Substitutions in a minibinder against a DUF7479 domain-containing protein

The target surface covered by the binder comprised strands, their neighbouring loops and a small part of a helix. It belonged to the DUF7479 domain-containing protein from a Nitrososphaerales archaeon, and the sequence used may represent one domain of that protein.

Target sequence: MVMIEVIVPKDIEGALAQKGISTDMCKRAIFEAEDKNRKFFNKATGENMVKKITDNLTVYVIYAPVAPEKPSVLSVKKVYSHKMRMKNLVYTMPEEVKDWWCVKDNCPTVRGQWDLEYMNVTRMAPTLTCPQCQESYVEEDIAGKPVAVAEMLFEKKRA

The binder was a 64-residue minibinder with three helices.

Starting sequence: SEAEIEALMREAERAAARGQSKEFLALARRIYRLARDSKALRKRSRRFVYELQKRYGDKLRAGQ

This is the structural model for those sequences.
Amino acid sequence: MVMIEVIVPKDIEGALAQKGISTDMCKRAIFEAEDKNRKFFNKATGENMVKKITDNLTVYVIYAPVAPEKPSVLSVKKVYSHKMRMKNLVYTMPEEVKDWWCVKDNCPTVRGQWDLEYMNVTRMAPTLTCPQCQESYVEEDIAGKPVAVAEMLFEKKRA
Amino acid sequence: SEAEIEALMREAERAAARGQSKEFLALARRIYRLARDSKALRKRSRRFVYELQKRYGDKLRAGQ
């Protein structure tokens, strides 16, 4: 059994609280990712990324060892989320993404396009996608801008 | 083997043409798995899957 310690820096802890995201959920996502190798790895930065789906959010946790000589001590580097649900994989591009690797399947990722759905409205969004298992992650800049803007507009219409 | 991949590719094309999205994606997974140890076959498989998804995209998005 590998003993893993997960550190959530105070500035990240504060940001999570403002977003209603539990630090315990982030830690559990990392423990599960390490246990099952269900994660993406960035060969350029040495960072890992895991996705965890909750009742109302899809949450992404980016983490890495605090130091190369302490591989069992993992620090959260970044957390982001989106409300839209991933519904259908529309297509995958043939070209490999240079930096992002699917750890479970030991292969490079590709770009994918997914139909995302929120409040019965659908929008396409690009993803990192494993071509073998089709696990797919929406990158932070997409989640934080076009997806977040769409989510706000849909919520206003309902109100 | 390459012959096995080609047989699965024919099945995947039929599934895509019929809008059988889950069957198509399952066949794509099998093709990728068989191709994993050959860089050339992985590239050919990714291009093949992409072209089918573009050609039959409307059916696959509506499909079962």

Every structure, gain and loss described here was a computational estimate, not a measurement. Each round introduced substitutions into the best design so far, called the template, and compared the variant with it. The first template was the starting design, which could not be placed reliably on the target.

Round 1. R46→Y + G57→E altered two positions in binder helix 3, neither of which had assignable contacts. Introduced into this binder, the pair was a setback for predicted binding, and the starting design was kept. The variant also lacked a reliable placement, so no contacts explained the loss.

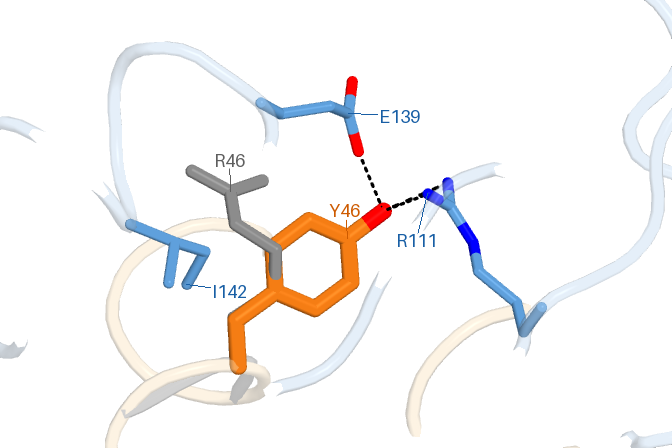
R46→Y near target R111, E139 and I142, with the template laid onto the variant's pose, the old side chain in gray, the new one in orange and target residues in blue. Only one of the repeated predictions is pictured each time, with dashes for its possible hydrogen bonds; a bond that most other predictions lack is treated as absent in the text.

Round 2. A28→V + R47→L + K54→E enlarged a side chain in helix 2 and removed two positive charges from helix 3, all at positions without established target partners. The set underperformed the template in the prediction and was dropped. The binder's position remained too uncertain to suggest a cause.

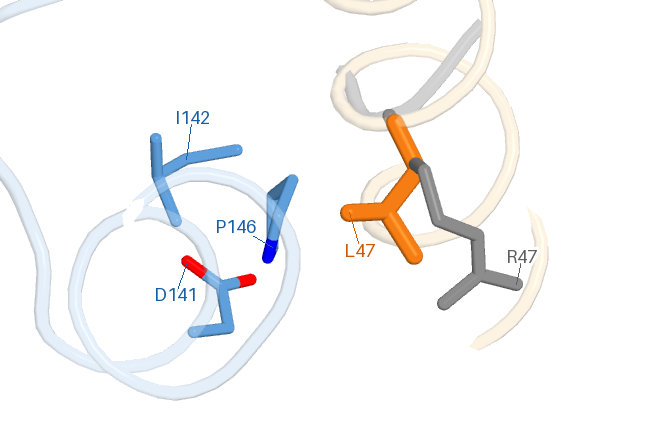
R47→L near target D141, I142 and P146, with the template laid onto the variant's pose.

Round 3. A16→G + S21→Y removed a methyl group from helix 1 and placed an aromatic ring in helix 2, where the old residues had no defined contacts. Modelled binding moved upward, and the variant became the template. The binder now had a defined position, with its Y21 resting against target N88 and hydrogen bonding to the backbone of target L89, while its G16 made no lasting contact. The tyrosine plausibly anchored the binder by reaching a strand that serine was too short to engage, although the substitutions were not tested separately.

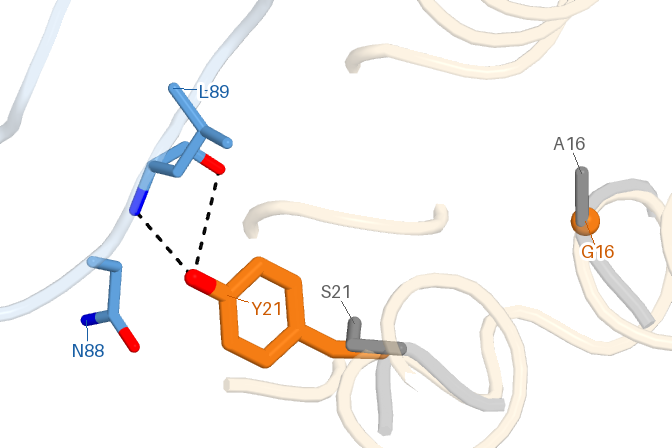
S21→Y + A16→G, shown with target N88 and L89.

Round 4. L25→E + R47→K + Y50→R involved helices 2 and 3. Binder L25 had touched target Q134 and hydrogen bonded to it through its own backbone, binder R47 had lain against target P94, and binder Y50 had covered target M93 and P94. Taken together, the substitutions appeared to disfavor predicted binding strongly and were discarded. The variant had no dependable placement. Putting charged groups where leucine and tyrosine had provided packing was a likely cause, but the loss could not be assigned to one position.

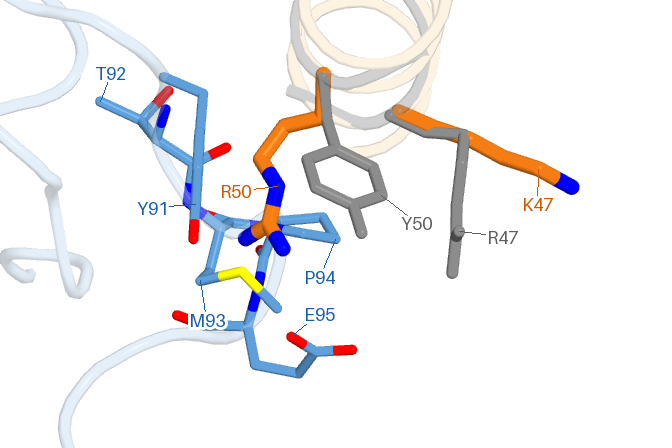
Y50→R + R47→K, laid onto the template's pose beside target Y91 through E95.

Round 5. R46→Y alone replaced a helix 3 arginine that had contacted target P94 and E96, with a hydrogen bond to the P94 backbone and a salt bridge to E96. In this binder, the substitution was a predicted setback and was not retained. The complex became uncertain. Tyrosine cannot form a salt bridge, and this template probably depended on the arginine's polar hold on the acidic loop.

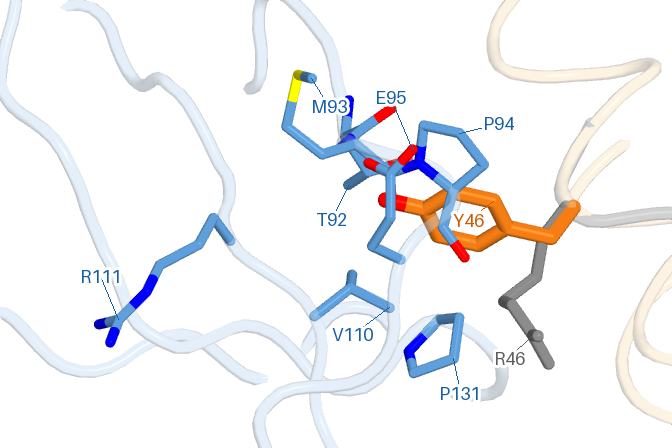
R46→Y, laid onto the template's pose near target P94, E95, V110 and P131.

Round 6. K22→E + L25→N + R46→Y combined the same tyrosine with two helix 2 substitutions. Binder K22 had no persistent partner, whereas L25 had met target Q134 and R46 had held target P94 and E96. The combination was computed to underperform the template, which stayed unchanged. No new contacts could be trusted. Loss of the arginine's bonds may again have contributed, and the accompanying substitutions did not make up for it.

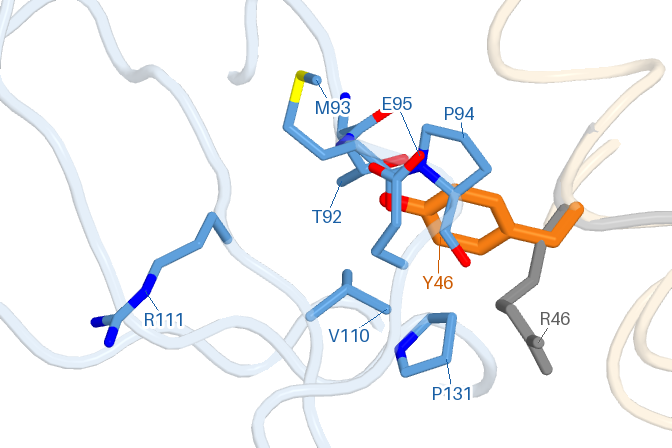
R46→Y, overlaid on the template's pose with target T92 through E95, V110, R111 and P131.

Round 7. R29→N + R36→N shortened two helix 2 arginines, of which the first had leaned on target Q134 and the second had only grazed target D105 and Q132. Per the model, binding moved downward, and both arginines were kept. The variant could not be positioned with confidence. Asparagine may have been too short to reach the target loop bearing Q132, though the loss of positive charge could also have mattered.

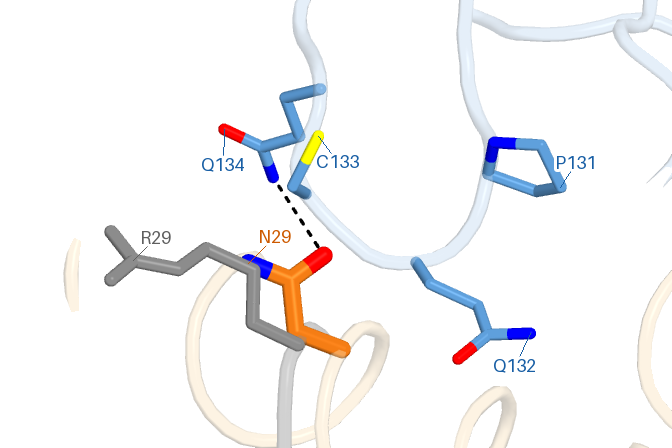
R29→N, shown with target P131, Q132, C133 and Q134.

Round 8. Y32→F + R46→K made a conservative exchange in each of helices 2 and 3. Binder Y32 had rested on target P131 and Q132, and binder R46 had bonded to target P94 and E96. As a pair, the substitutions appeared to disfavor modelled binding greatly and were rejected. No reliable complex remained. Preserving a ring and a positive charge was insufficient, suggesting a role for the tyrosine hydroxyl, the arginine's broader hydrogen-bonding group, or both.

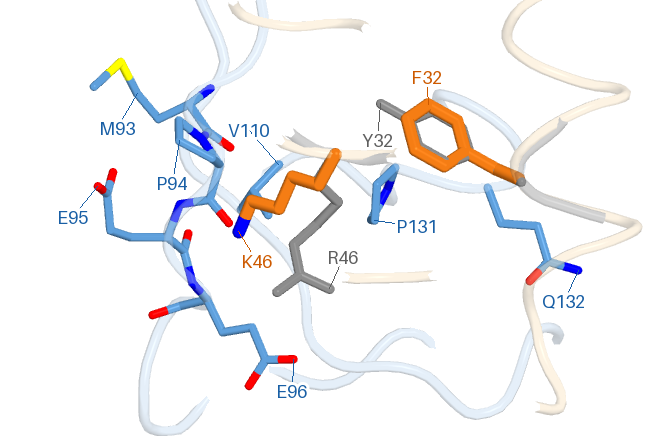
R46→K + Y32→F, laid onto the template's pose near target P94, E96, P131 and Q132.

Round 9. G57→E added a side chain at a helix 3 position that had made no consistent contact. Introduced into this binder, it was a large improvement for predicted binding, and the variant became the template. Binder E57 lay against target V90, and binder K54 gained contact with target Y91. The benefit probably came from extended packing along this strand, and perhaps from a steadier helix, since glutamate favors helices more than glycine does. The same substitution had been part of the losing pair in round 1, alongside R46→Y and before Y21 was present.

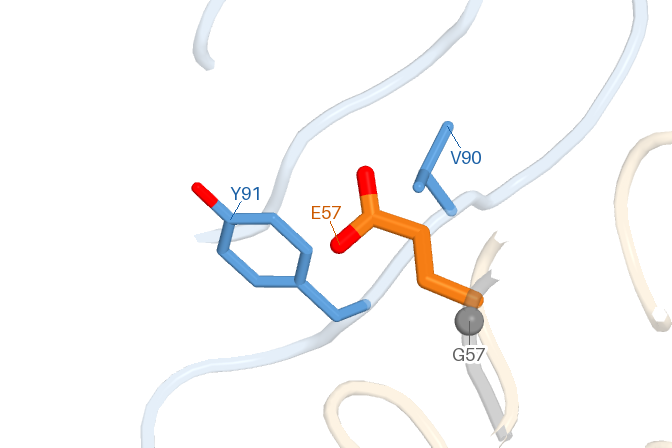
G57→E, shown with target V90 and Y91.

Round 10. V49→H replaced a helix 3 valine that had just brushed target T92. The variant fell far short of the template in predicted binding, so valine stayed. The binder lost its defined placement. The larger, more polar histidine may have crowded the interface or disturbed the binder's own packing, so a light contact did not necessarily indicate spare room.

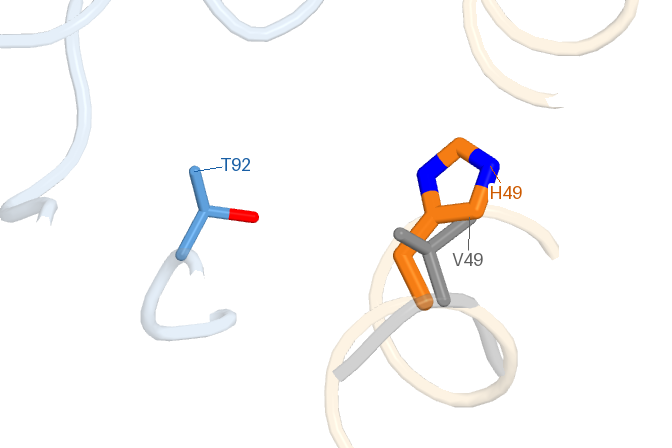
V49→H, laid onto the template's pose beside target T92.

Round 11. Q64→H changed the binder's C-terminal loop residue, which had touched and hydrogen bonded to target N88. Computed binding moved sharply downward, and the substitution was dropped. The variant had no trustworthy pose. A flexible glutamine amide pairs readily with asparagine, and the rigid histidine ring may not have reproduced that geometry.

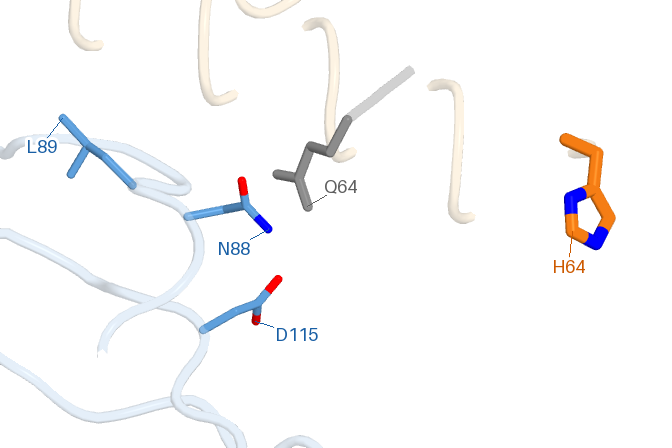
Q64→H, laid onto the template's pose near target N88, L89 and D115.

Round 12. R29→Y + Q53→Y + Q64→R replaced three hydrogen-bonding residues. Binder R29 had contacted target C133 and bonded to Q134; binder Q53, in helix 3, had lain on target Y91 and bonded to the backbone and side chain of T92; and binder Q64 had paired with target N88. Taken as a set, the substitutions appeared strongly unfavorable for predicted binding and were not carried forward. The placement became unreliable, probably because bulkier side chains could not preserve these polar contacts, although their individual effects were unresolved.

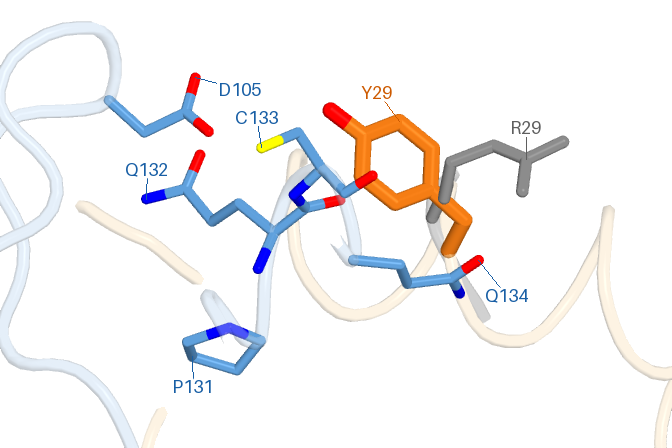
R29→Y, laid onto the template's pose near target D105 and P131 through Q134.

Round 13. Y50→F removed only the hydroxyl from a helix 3 tyrosine that had spanned target Y91, M93 and P94. In this binder, it was a major setback for modelled binding, and tyrosine was retained. The binder adopted a different pose, with F50 against target P126, I142 and P146. No hydrogen bond to the target had been assigned to Y50, so its contacts did not explain why the hydroxyl mattered so much.

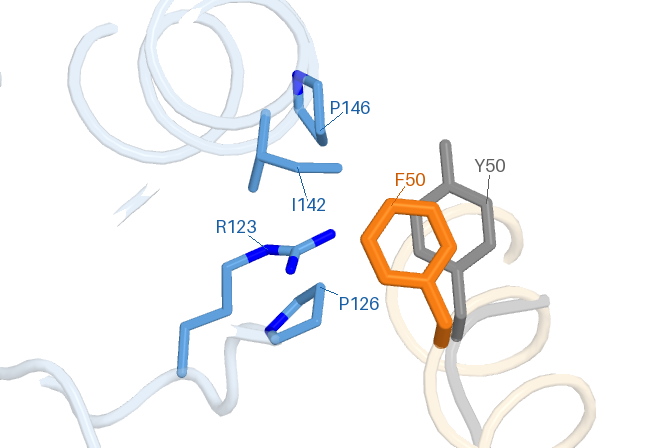
Y50→F near target R123, P126, I142 and P146, with the template laid onto the variant's pose.

Round 14. A17→E + L25→Q + R46→Y changed one position in each helix. Binder A17 had no stable contact, L25 had met target Q134, and R46 had touched target P131 besides bonding to P94 and E96. The set outperformed the template in predicted binding and replaced it. Binder E17 still had no steady partner, Q25 hydrogen bonded to target Q134 and the L89 backbone, and Y46 nestled against target P94, E96, V110 and P131. Elsewhere in the binder, Y32 gained a hydrogen bond to target T92, R36 settled against target Q132, and R42 formed a salt bridge with target E96. Tyrosine at position 46 had featured in losses in rounds 1, 5 and 6. It may have been accommodated here because R42 took over the salt bridge while Y21, Q25 and E57 supported the pose, but no single substitution could be credited.

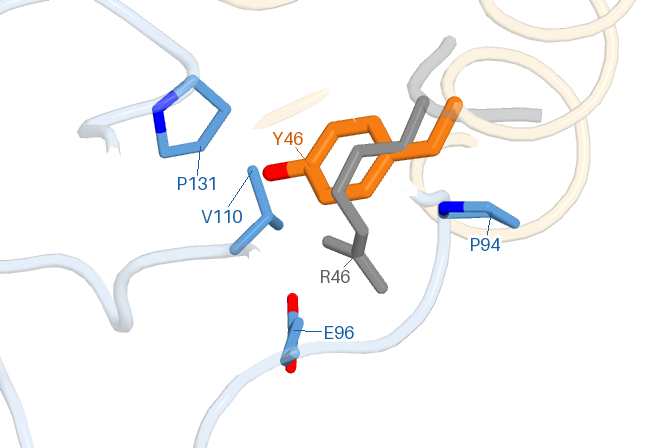
R46→Y, shown with target P94, E96, V110 and P131.

Round 15. R29→S + R42→F + Q64→E altered binder residues that had bonded to target Q134, E96 and N88, respectively. Per the model, binding moved steeply downward, and the template was kept. The variant could not be located reliably on the target. Serine probably lacked the necessary reach, phenylalanine could not form a salt bridge, and glutamate lacked the amide's hydrogen-bond donor. Any of these could have contributed.

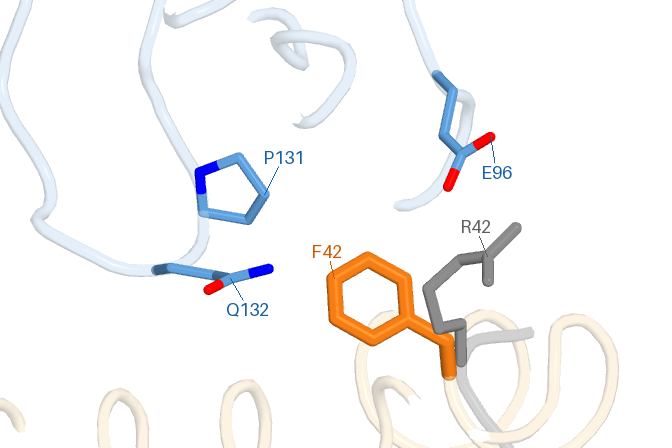
R42→F, laid onto the template's pose near target E96, P131 and Q132.

Round 16. Y21→S + R36→L + K54→F affected both contacting helices. Binder Y21 had engaged target N88 and L89, binder R36 had touched target Q132 and bonded to the D105 backbone, and binder K54 had rested on target Y91. Together, the substitutions appeared to disfavor computed binding heavily and were discarded. In a different pose, binder S21 had no lasting contact, L36 grazed target E95, and F54 lay against target A150, L153 and F154. Removing polar anchors while adding exposed hydrophobic groups may have favored this other patch.

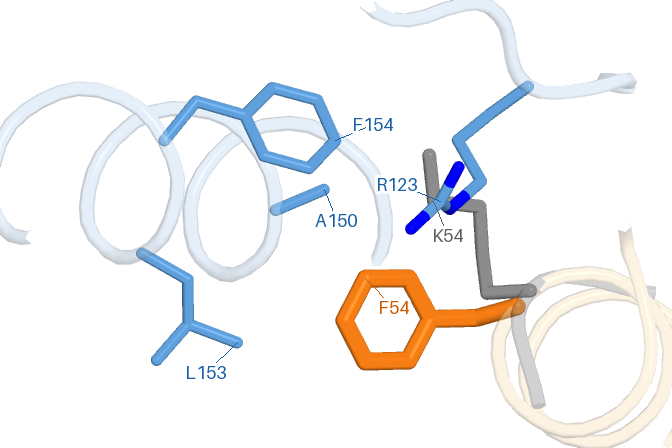
K54→F near target R123, A150, L153 and F154, with the template laid onto the variant's pose.

The best design overall came from round 14 and carried A16→G + A17→E + S21→Y + L25→Q + R46→Y + G57→E. Its predicted binding was far better than that of the starting design, and its interface was modelled with confidence.

Final sequence: SEAEIEALMREAERAGERGQYKEFQALARRIYRLARDSKALRKRSYRFVYELQKRYEDKLRAGQ

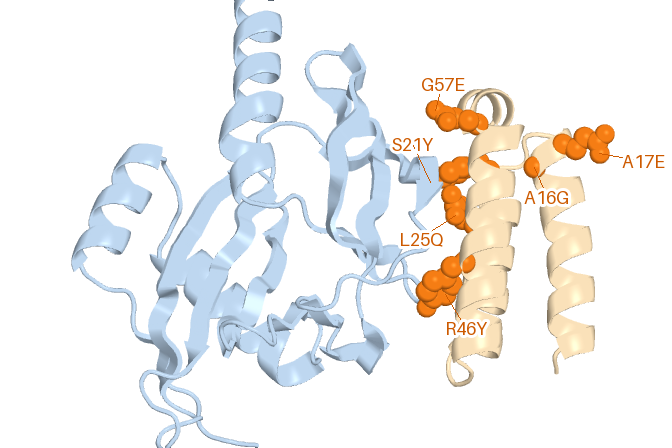
The whole final complex, with the target in pale blue, the binder in pale orange and side chains that differ from the start as orange spheres.

The predictions favored a binder that engaged the target through helices 2 and 3 and its C-terminus. Along the target strand from N88 to T92, they favored side chains with both reach and hydrogen-bonding ability: binder Y21, Q25, Y32, Q53 and Q64. The long side chains of binder K54, E57 and R61 added packing on target V90 or Y91, with R61 also touching target M124 and forming a salt bridge to D115. Around target P94, the favored arrangement was tyrosine at binder positions 46 and 50, with binder R42 and R47 paired to target E96 and E95, respectively. Binder Q25, R29, Y32 and R36 covered the target stretch from P131 to Q134.

The clearest single substitutions to avoid were V49→H, Y50→F and Q64→H. Combinations that shortened the contacting arginines or exchanged polar anchors for hydrophobic groups were also disfavored. Position 46 depended on context: the predictions preferred arginine in an earlier template, and favored tyrosine only in a design with Y21, Q25 and E57 in place and another arginine paired with target E96.